Designing a minibinder against a Rieske domain

The target is a Rieske domain-containing protein from Alphaproteobacteria, or possibly one domain of it. The site combines acidic side chains, a tyrosine on a strand, and a loop carrying proline, leucine and histidine.

Target sequence: MKDELMSTSWSTLCAAGDLPDGEARAFEIEGARLCLVNDAGSYFCVDDLCTHGKAYLSEGYCDTEDCVLECPLHGGLFDYRNGEACGEPAEKPVKSYAVRVADGHVQVQL

Starting binder, 75 residues: SFERKMQAAFEQFLRAMAKADRALAELKRLFEAGEAFDSKADLLRSLGKIENVKEKVRGKYRRTVRRIKEEAAAQ

Predicted complex (target, then binder):
């Protein structure tokens, strides 16, 4: 009963450092496909599926200068820090997930 | 080291270009299957976006190389 109110379990995606700085990579975990970004040792995670079309953000351009992911199909922009759509044709946000580094591992809260 | 940083920059460039090439291949597959595009104009816009991504990748590589060279010269 307390577990449902505290269902804040953390799932391990990779070891810290496995994803190079400035890159994004897809992870499939617990039925979700996620996009993890490494921005100078700060990690961010959003749903990988673009809300505009059938495309994955991890396969597009990761712009750490503007903190955006560019969908490879139609070029919609998403702020990877919070999932917000910030460049047309993207209109609906992607879900953003809490991320931490613990004991040398990058973990996400689903 | 300078050589390790240059190697890493080039490998990152190659990975990013490979992503753009996969996006292009997927667009061709969707077009040939008669899916995902309302018109030839829509397809051409999507192709243009991928070429723009390739230019961004090239630009990022050039800036990264410049930064590495500047750091090495400052030591």
């Amino acid at each position: 009963m307390k577990d449902e109110l505290m269902s804040t379990s953390w799932s391990t995606l990779c070891a810290a450092g496995d994803l190079p700085d400035g890159e994004a990579r897809a992870f499939e975990i617990e039925g979700a496909r996620l996009c993890l970004v490494n921005d100078a040792g700060s990690y961010f995670c959003v749903d990988d599926l673009c809300t505009h079309g059938k495309a994955y953000l991890s396969e597009g351009y990761c712009d750490t200068e503007d903190c955006v992911l560019e969908c490879p199909l139609h070029g919609g922009l998403f702020d990877y820090r919070n999932g917000e759509a910030c460049g047309e044709p993207a209109e609906k946000p992607v879900k953003s997930y809490a991320v931490r580094v613990a004991d040398g591992h990058v973990q996400v809260q689903l | 080291s300078f050589e390790r940083k240059m190697q890493a920059a080039f490998e990152q460039f190659l990975r990013a270009m490979a992503k753009a090439d996969r996006a292009l291949a997927e667009l061709k597959r969707l077009f040939e299957a008669g899916e995902a595009f309302d018109s030839k104009a829509d397809l051409l816009r999507s192709l243009g976006k991928i070429e723009n991504v390739k230019e961004k990748v090239r630009g990022k590589y050039r800036r990264t190389v410049r930064r590495i060279k500047e750091e090495a010269a400052a030591q």

All structures and shifts in binding described here are computed, and none is measured. Each step makes one change to the binder and compares the variant with the parent sequence, meaning the best design so far.

1. Does K19→S make the binder stick better to the target? No, it makes predicted binding much worse. From helix 1, K19 hydrogen-bonds to the backbone of target A24 and S58 and rests against target E59. The serine variant has no reliable bound arrangement, probably because so short a side chain cannot reach those backbone groups.

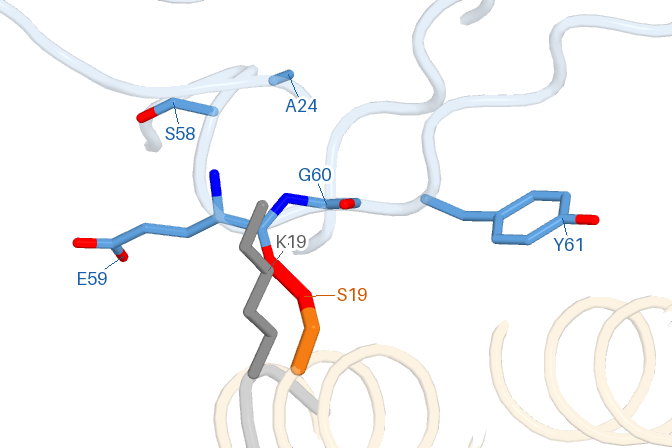
K19→S is shown with target A24, S58, E59, G60 and Y61, with the old side chain gray, the new one orange and target residues blue. The close-ups each come from a single predicted structure, whose polar contacts are dashed; a bond that most other predictions lack is treated as absent in the text.

2. How would R63→L change the interaction with the target? It would weaken it greatly, according to the prediction. R63, on helix 2, forms a salt bridge with target E65. Leucine offers that acid no countercharge, which may be why the binder can no longer be placed with confidence.

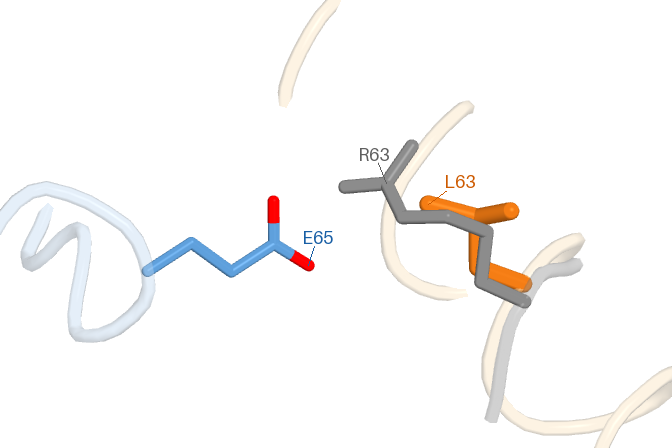
R63→L is laid onto the parent's pose beside target E65.

3. Which direction does binding move with S46→Q? Downward, in the prediction. S46, on helix 2, only grazes target L73 and H74, and with glutamine the binder's position becomes uncertain. There may be too little room beside this target loop for a longer side chain.

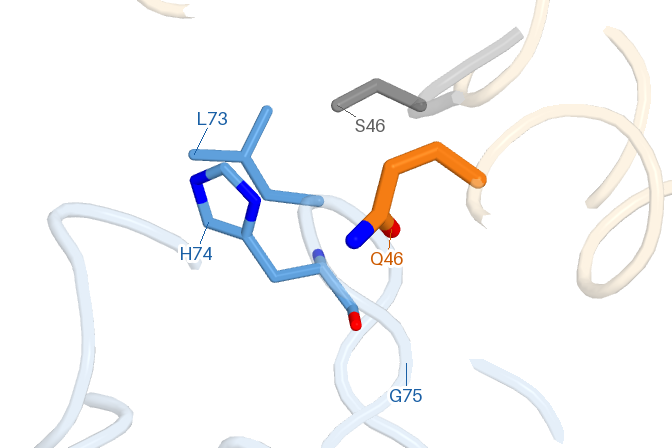
S46→Q is shown with target L73, H74 and G75.

4. How does A16→F rate as a change to the binder? Beneficial for predicted binding. A16, on helix 1, has no lasting contact with the target, whereas phenylalanine lies against target E23 and Y61. The ring probably fills space that a methyl group leaves empty, and F16 joins the parent sequence.

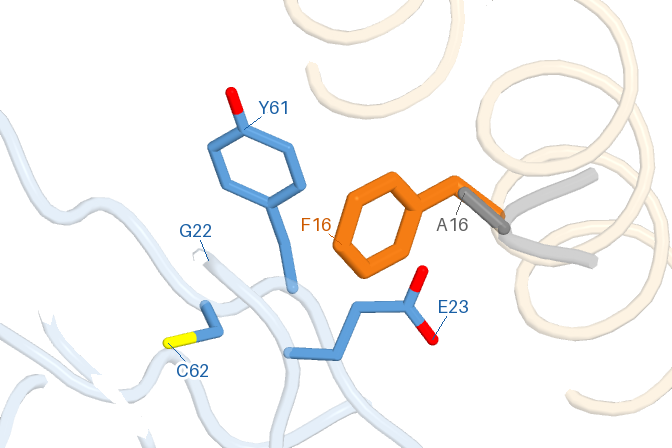
A16→F is shown with target G22, E23, Y61 and C62.

5. How would S46→D change the binder's engagement with the target? It sharply weakens predicted engagement. Serine's light touch on target L73 and H74 gives way to a complex with no dependable arrangement. Since glutamine also does poorly, this spot seems to prefer a small side chain, and aspartate's charge may add a penalty near an acidic target.

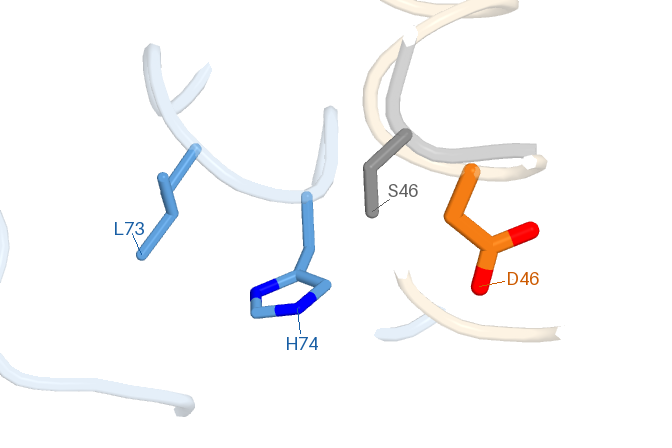
S46→D is laid onto the parent's pose beside target L73 and H74.

6. Does K19→L help the binder hold the target? No, predicted binding becomes far worse. Leucine keeps some of lysine's hydrocarbon bulk, but its side chain cannot hydrogen-bond to the backbone of target A24 and S58, and no convincing complex emerges. Together with the serine result, this suggests that the position needs both reach and a charged, hydrogen-donating tip.

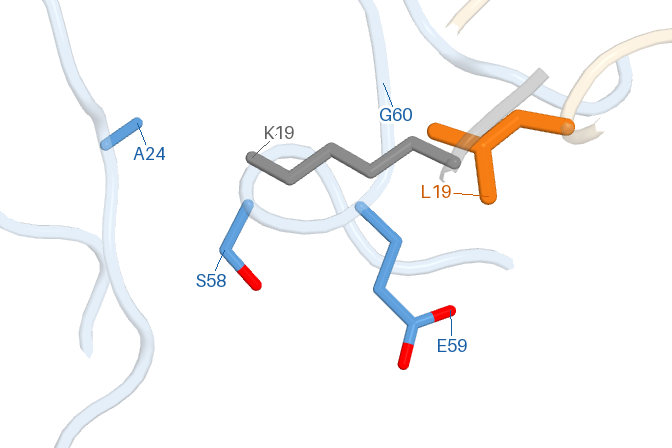
K19→L is shown with target A24, S58, E59 and G60.

7. How would L24→I alter the interaction? It is predicted to strengthen it greatly. Neither side chain at this helix 1 position makes steady contact with the target, but the interface shifts elsewhere. Binder L27 now rests on target L73, while the binder's loop meets target H74 through an A36 backbone hydrogen bond and F37 packing. Binder L30 loses its packing on target L73, and binder K56 its salt bridge to target E70. Isoleucine branches close to the backbone and may adjust how the helices sit together, bringing the loop into play. I24 is carried forward.

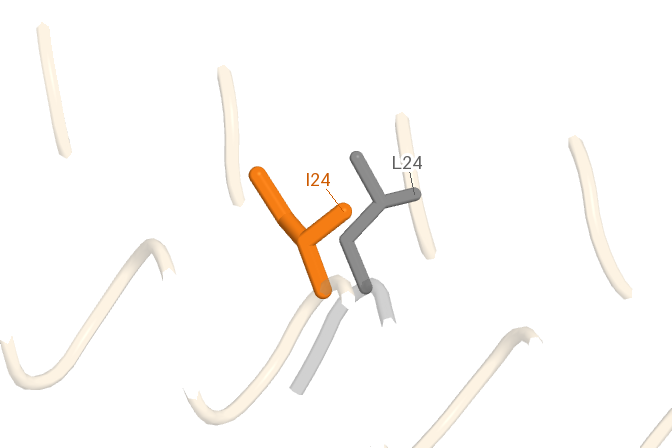
L24→I is shown with no target residue close enough to draw.

8. Which way does binding move with V57→M? Steeply downward, as computed. Both side chains pack against target Y61 from helix 2, but with methionine, binder F37 loses its contact with target H74. The longer, more flexible chain may shift the binder enough to disturb that loop contact, where compact valine fits neatly.

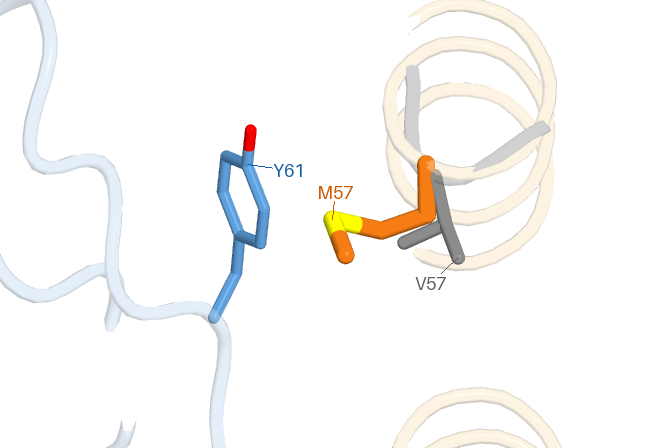
V57→M is shown with target Y61.

9. How does L30→F rate for binding? Most likely neutral, by the prediction. L30, on helix 1, now only brushes target L73, and phenylalanine packs against it more fully. The added contact brings no clear benefit, so the parent sequence keeps leucine.

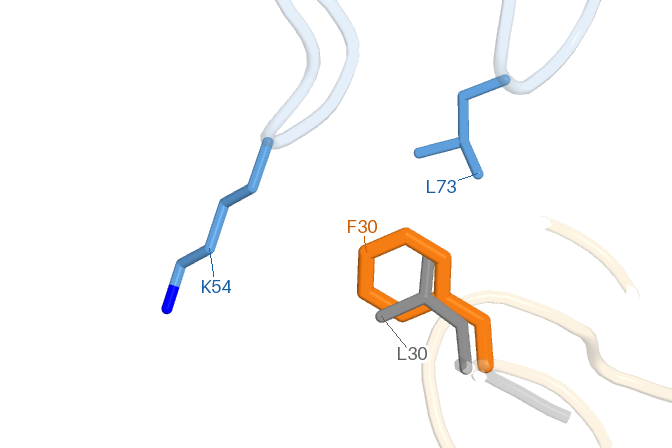
L30→F is shown with target K54 and L73.

10. What does L27→N do to the binder's engagement with the target? It strengthens predicted engagement. L27, on helix 1, packs against target L73. Asparagine preserves that contact and adds hydrogen bonds to the backbone of target P72 and L73. Its amide appears to suit a loop whose backbone offers polar partners beside nonpolar side chains. N27 enters the parent sequence.

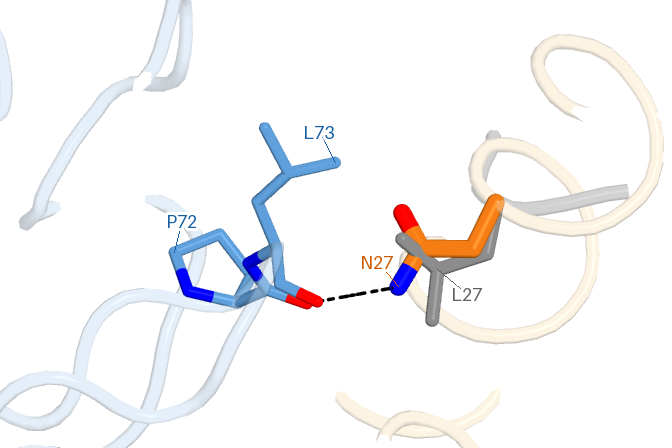
L27→N is shown with target P72 and L73.

11. Does K40→E make the binder stick better? No, predicted binding stays roughly where it is. Neither residue at this helix 2 position keeps in contact with the target, which may explain why reversing the charge is tolerated. Binder K19 loses its hydrogen bond to target A24, and binder N27 its bond and packing with target L73, yet the outcome does not reflect those losses. K40 stays.

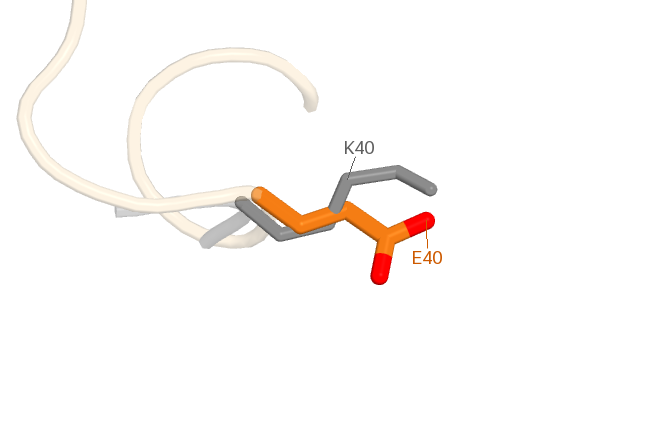
K40→E is shown with no target residue near enough to draw.

12. How would F16→H change the interaction? It is expected to weaken it. Phenylalanine lies against target E23 and Y61, while histidine keeps only Y61. Elsewhere, binder N27 loses its hold on target L73, and binder S46 moves its hydrogen bond from the backbone of target L73 to that of H74. New packing by binder R15 on target E23 and binder L30 on target L73 does not compensate. The smaller, more polar ring probably fills the space less well, as alanine also seems to.

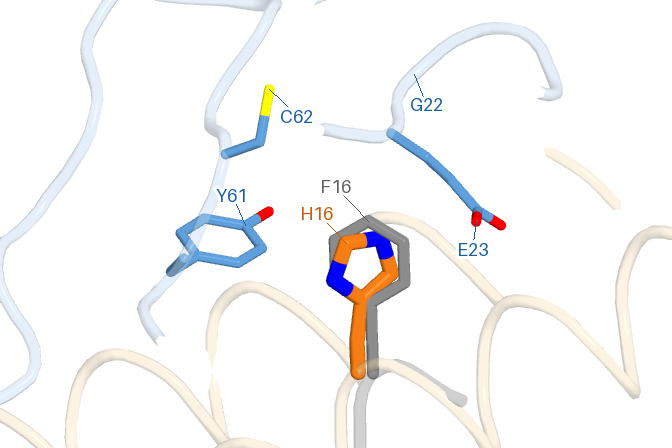
F16→H is shown with target G22, E23, Y61 and C62.

13. Which direction does binding take with K56→A? Neither, as the prediction stays about flat. K56, on helix 2, leans on target Y61, which alanine scarcely reaches. Binder K49 meanwhile gains a hydrogen bond to the backbone of target E88. Either the lysine's packing matters little or the new bond offsets its loss. The parent sequence retains K56.

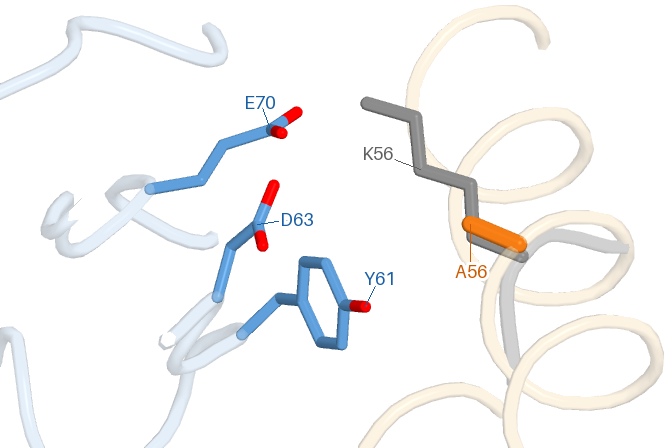
K56→A is shown with target Y61, D63 and E70.

14. How should V53→R be rated? Harmful to predicted binding. Arginine, like valine, packs against target Y61 from helix 2, but binder N27 and S46 lose their hydrogen bonds to target L73, and N27 its packing there. Binder R22 gains a salt bridge to target E59, and binder A23 and L30 settle against target P72 and L73, respectively. The bulky side chain may tilt the binder, trading well-placed hydrogen bonds for less useful contacts.

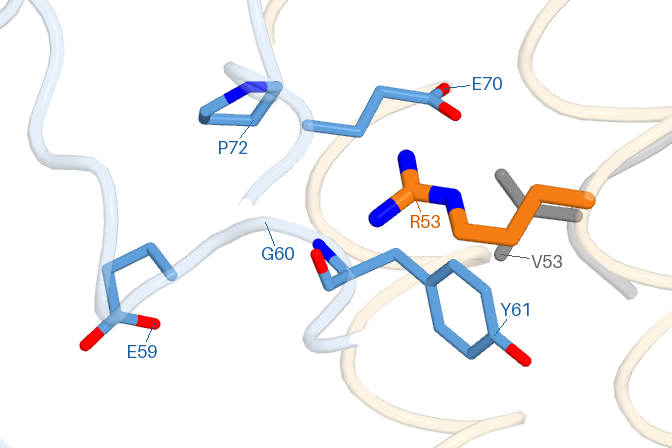
V53→R is shown with target E59, G60, Y61, E70 and P72.

15. How would Q12→F affect engagement with the target? It greatly weakens modelled engagement. Q12, on helix 1, hydrogen-bonds to the backbone of target D21 and to target E23, against which it also packs. Phenylalanine keeps only the packing. Binder F16 also slips off target E23, and binder K19 and N27 lose their bonds to target A24 and L73, respectively. The glutamine amide seems to anchor helix 1 in a way a nonpolar ring cannot.

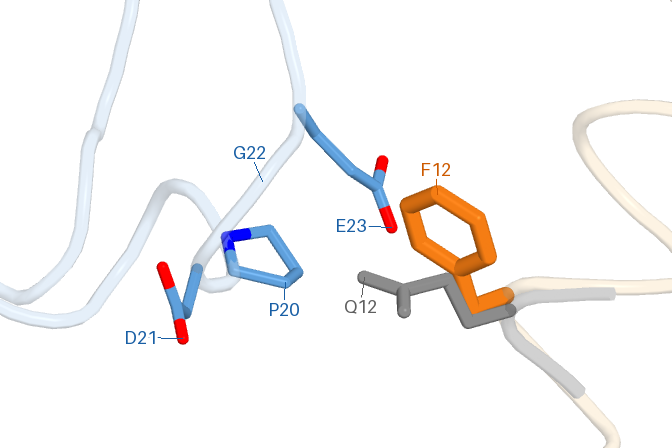
Q12→F is shown with target P20, D21, G22 and E23.

16. Does R63→Y give the binder a better grip? No, it makes predicted binding far worse. Arginine pairs with target E65, whereas the tyrosine variant has no trustworthy placement. Tyrosine is large and can donate a hydrogen bond, but like leucine it is uncharged, which points to positive charge as the missing feature.

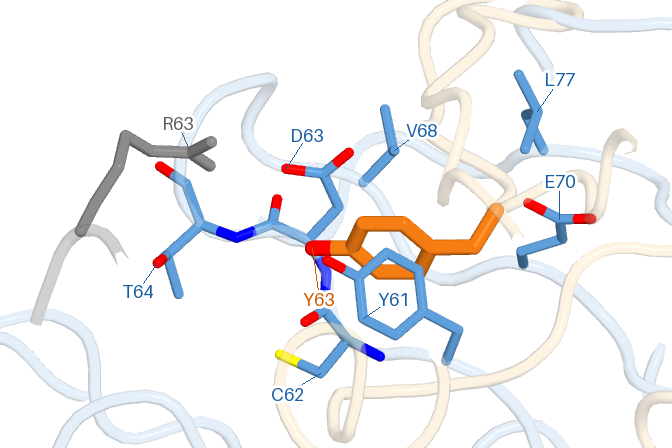
R63→Y is laid onto the parent's pose beside target Y61, C62, D63, T64, V68, E70 and L77.

17. How would R63→K change the interaction with the target? It likely wouldn't change it, going by the prediction. Lysine only skims target E65, where arginine forms a salt bridge. Given the leucine and tyrosine results, a positive charge near this acid seems to matter more than the exact pairing. R63 remains in the parent sequence.

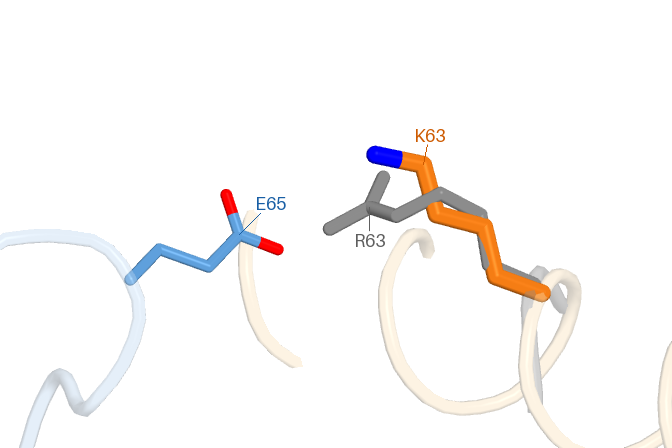
R63→K is shown with target E65.

18. Where does binding go with K56→R? Far downward, in the prediction. Lysine rests against target Y61, but with arginine the binder finds no well-defined position, despite having the same charge. Because alanine is tolerated, the trouble may lie in fitting the broad guanidinium group, though no contact confirms this.

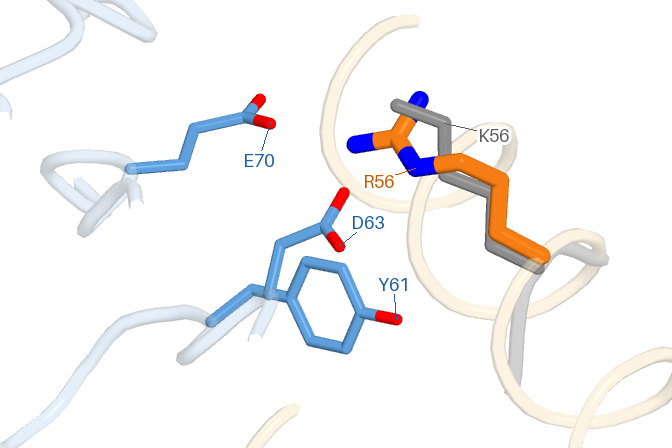
K56→R is laid onto the parent's pose beside target Y61, D63 and E70.

19. How does F37→W rate as a change to the binder? Very harmful to predicted binding. From the binder's loop, either ring packs against target L73 and H74. With tryptophan, however, binder N27 loses its hydrogen bond to target L73, and the backbone of binder A36 loses its bond to target H74. The larger ring probably pushes the loops out of alignment.

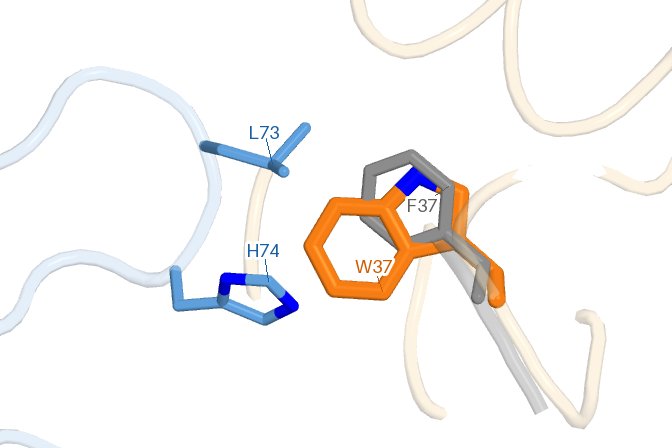
F37→W is shown with target L73 and H74.

The best design overall comes from step 10 and carries A16→F/L24→I/L27→N. Its predicted binding is far better than that of the starting binder, and its interface is modelled with confidence.

Final sequence: SFERKMQAAFEQFLRFMAKADRAIAENKRLFEAGEAFDSKADLLRSLGKIENVKEKVRGKYRRTVRRIKEEAAAQ

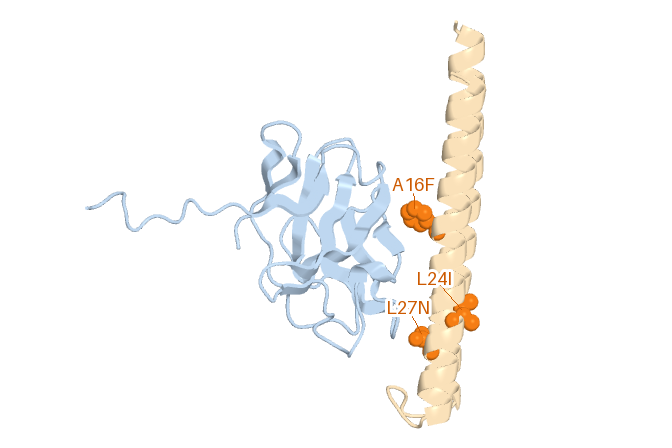
The whole final complex is shown with the target pale blue, the binder pale orange and the side chains from A16→F/L24→I/L27→N as orange spheres.

On helix 1, the predictions favor polar side chains that reach the target's backbone: Q12 for target D21, K19 for target A24 and S58, and N27 for target P72 and L73. They also favor a nonpolar ring at binder position 16, lying across target E23 and Y61, next to the salt bridge between binder R15 and target E23. Isoleucine is preferred to leucine at binder position 24, apparently for an indirect effect on fit.

In the binder's loop and helix 2, the predictions favor closely matched sizes: F37 and the A36 backbone against the target's L73 and H74 loop, a small, neutral S46 beside it, and compact V53 and V57 on target Y61. Binder position 63 calls for arginine or lysine near target E65.

The changes to avoid, by these predictions, remove side-chain hydrogen bonding at binder position 12 or 19, take the positive charge from 63, put histidine at 16, or add bulk at 37, 46, 53, 56 or 57. The binder tolerates phenylalanine at 30, glutamate at 40 and alanine at 56, each without a clear predicted gain.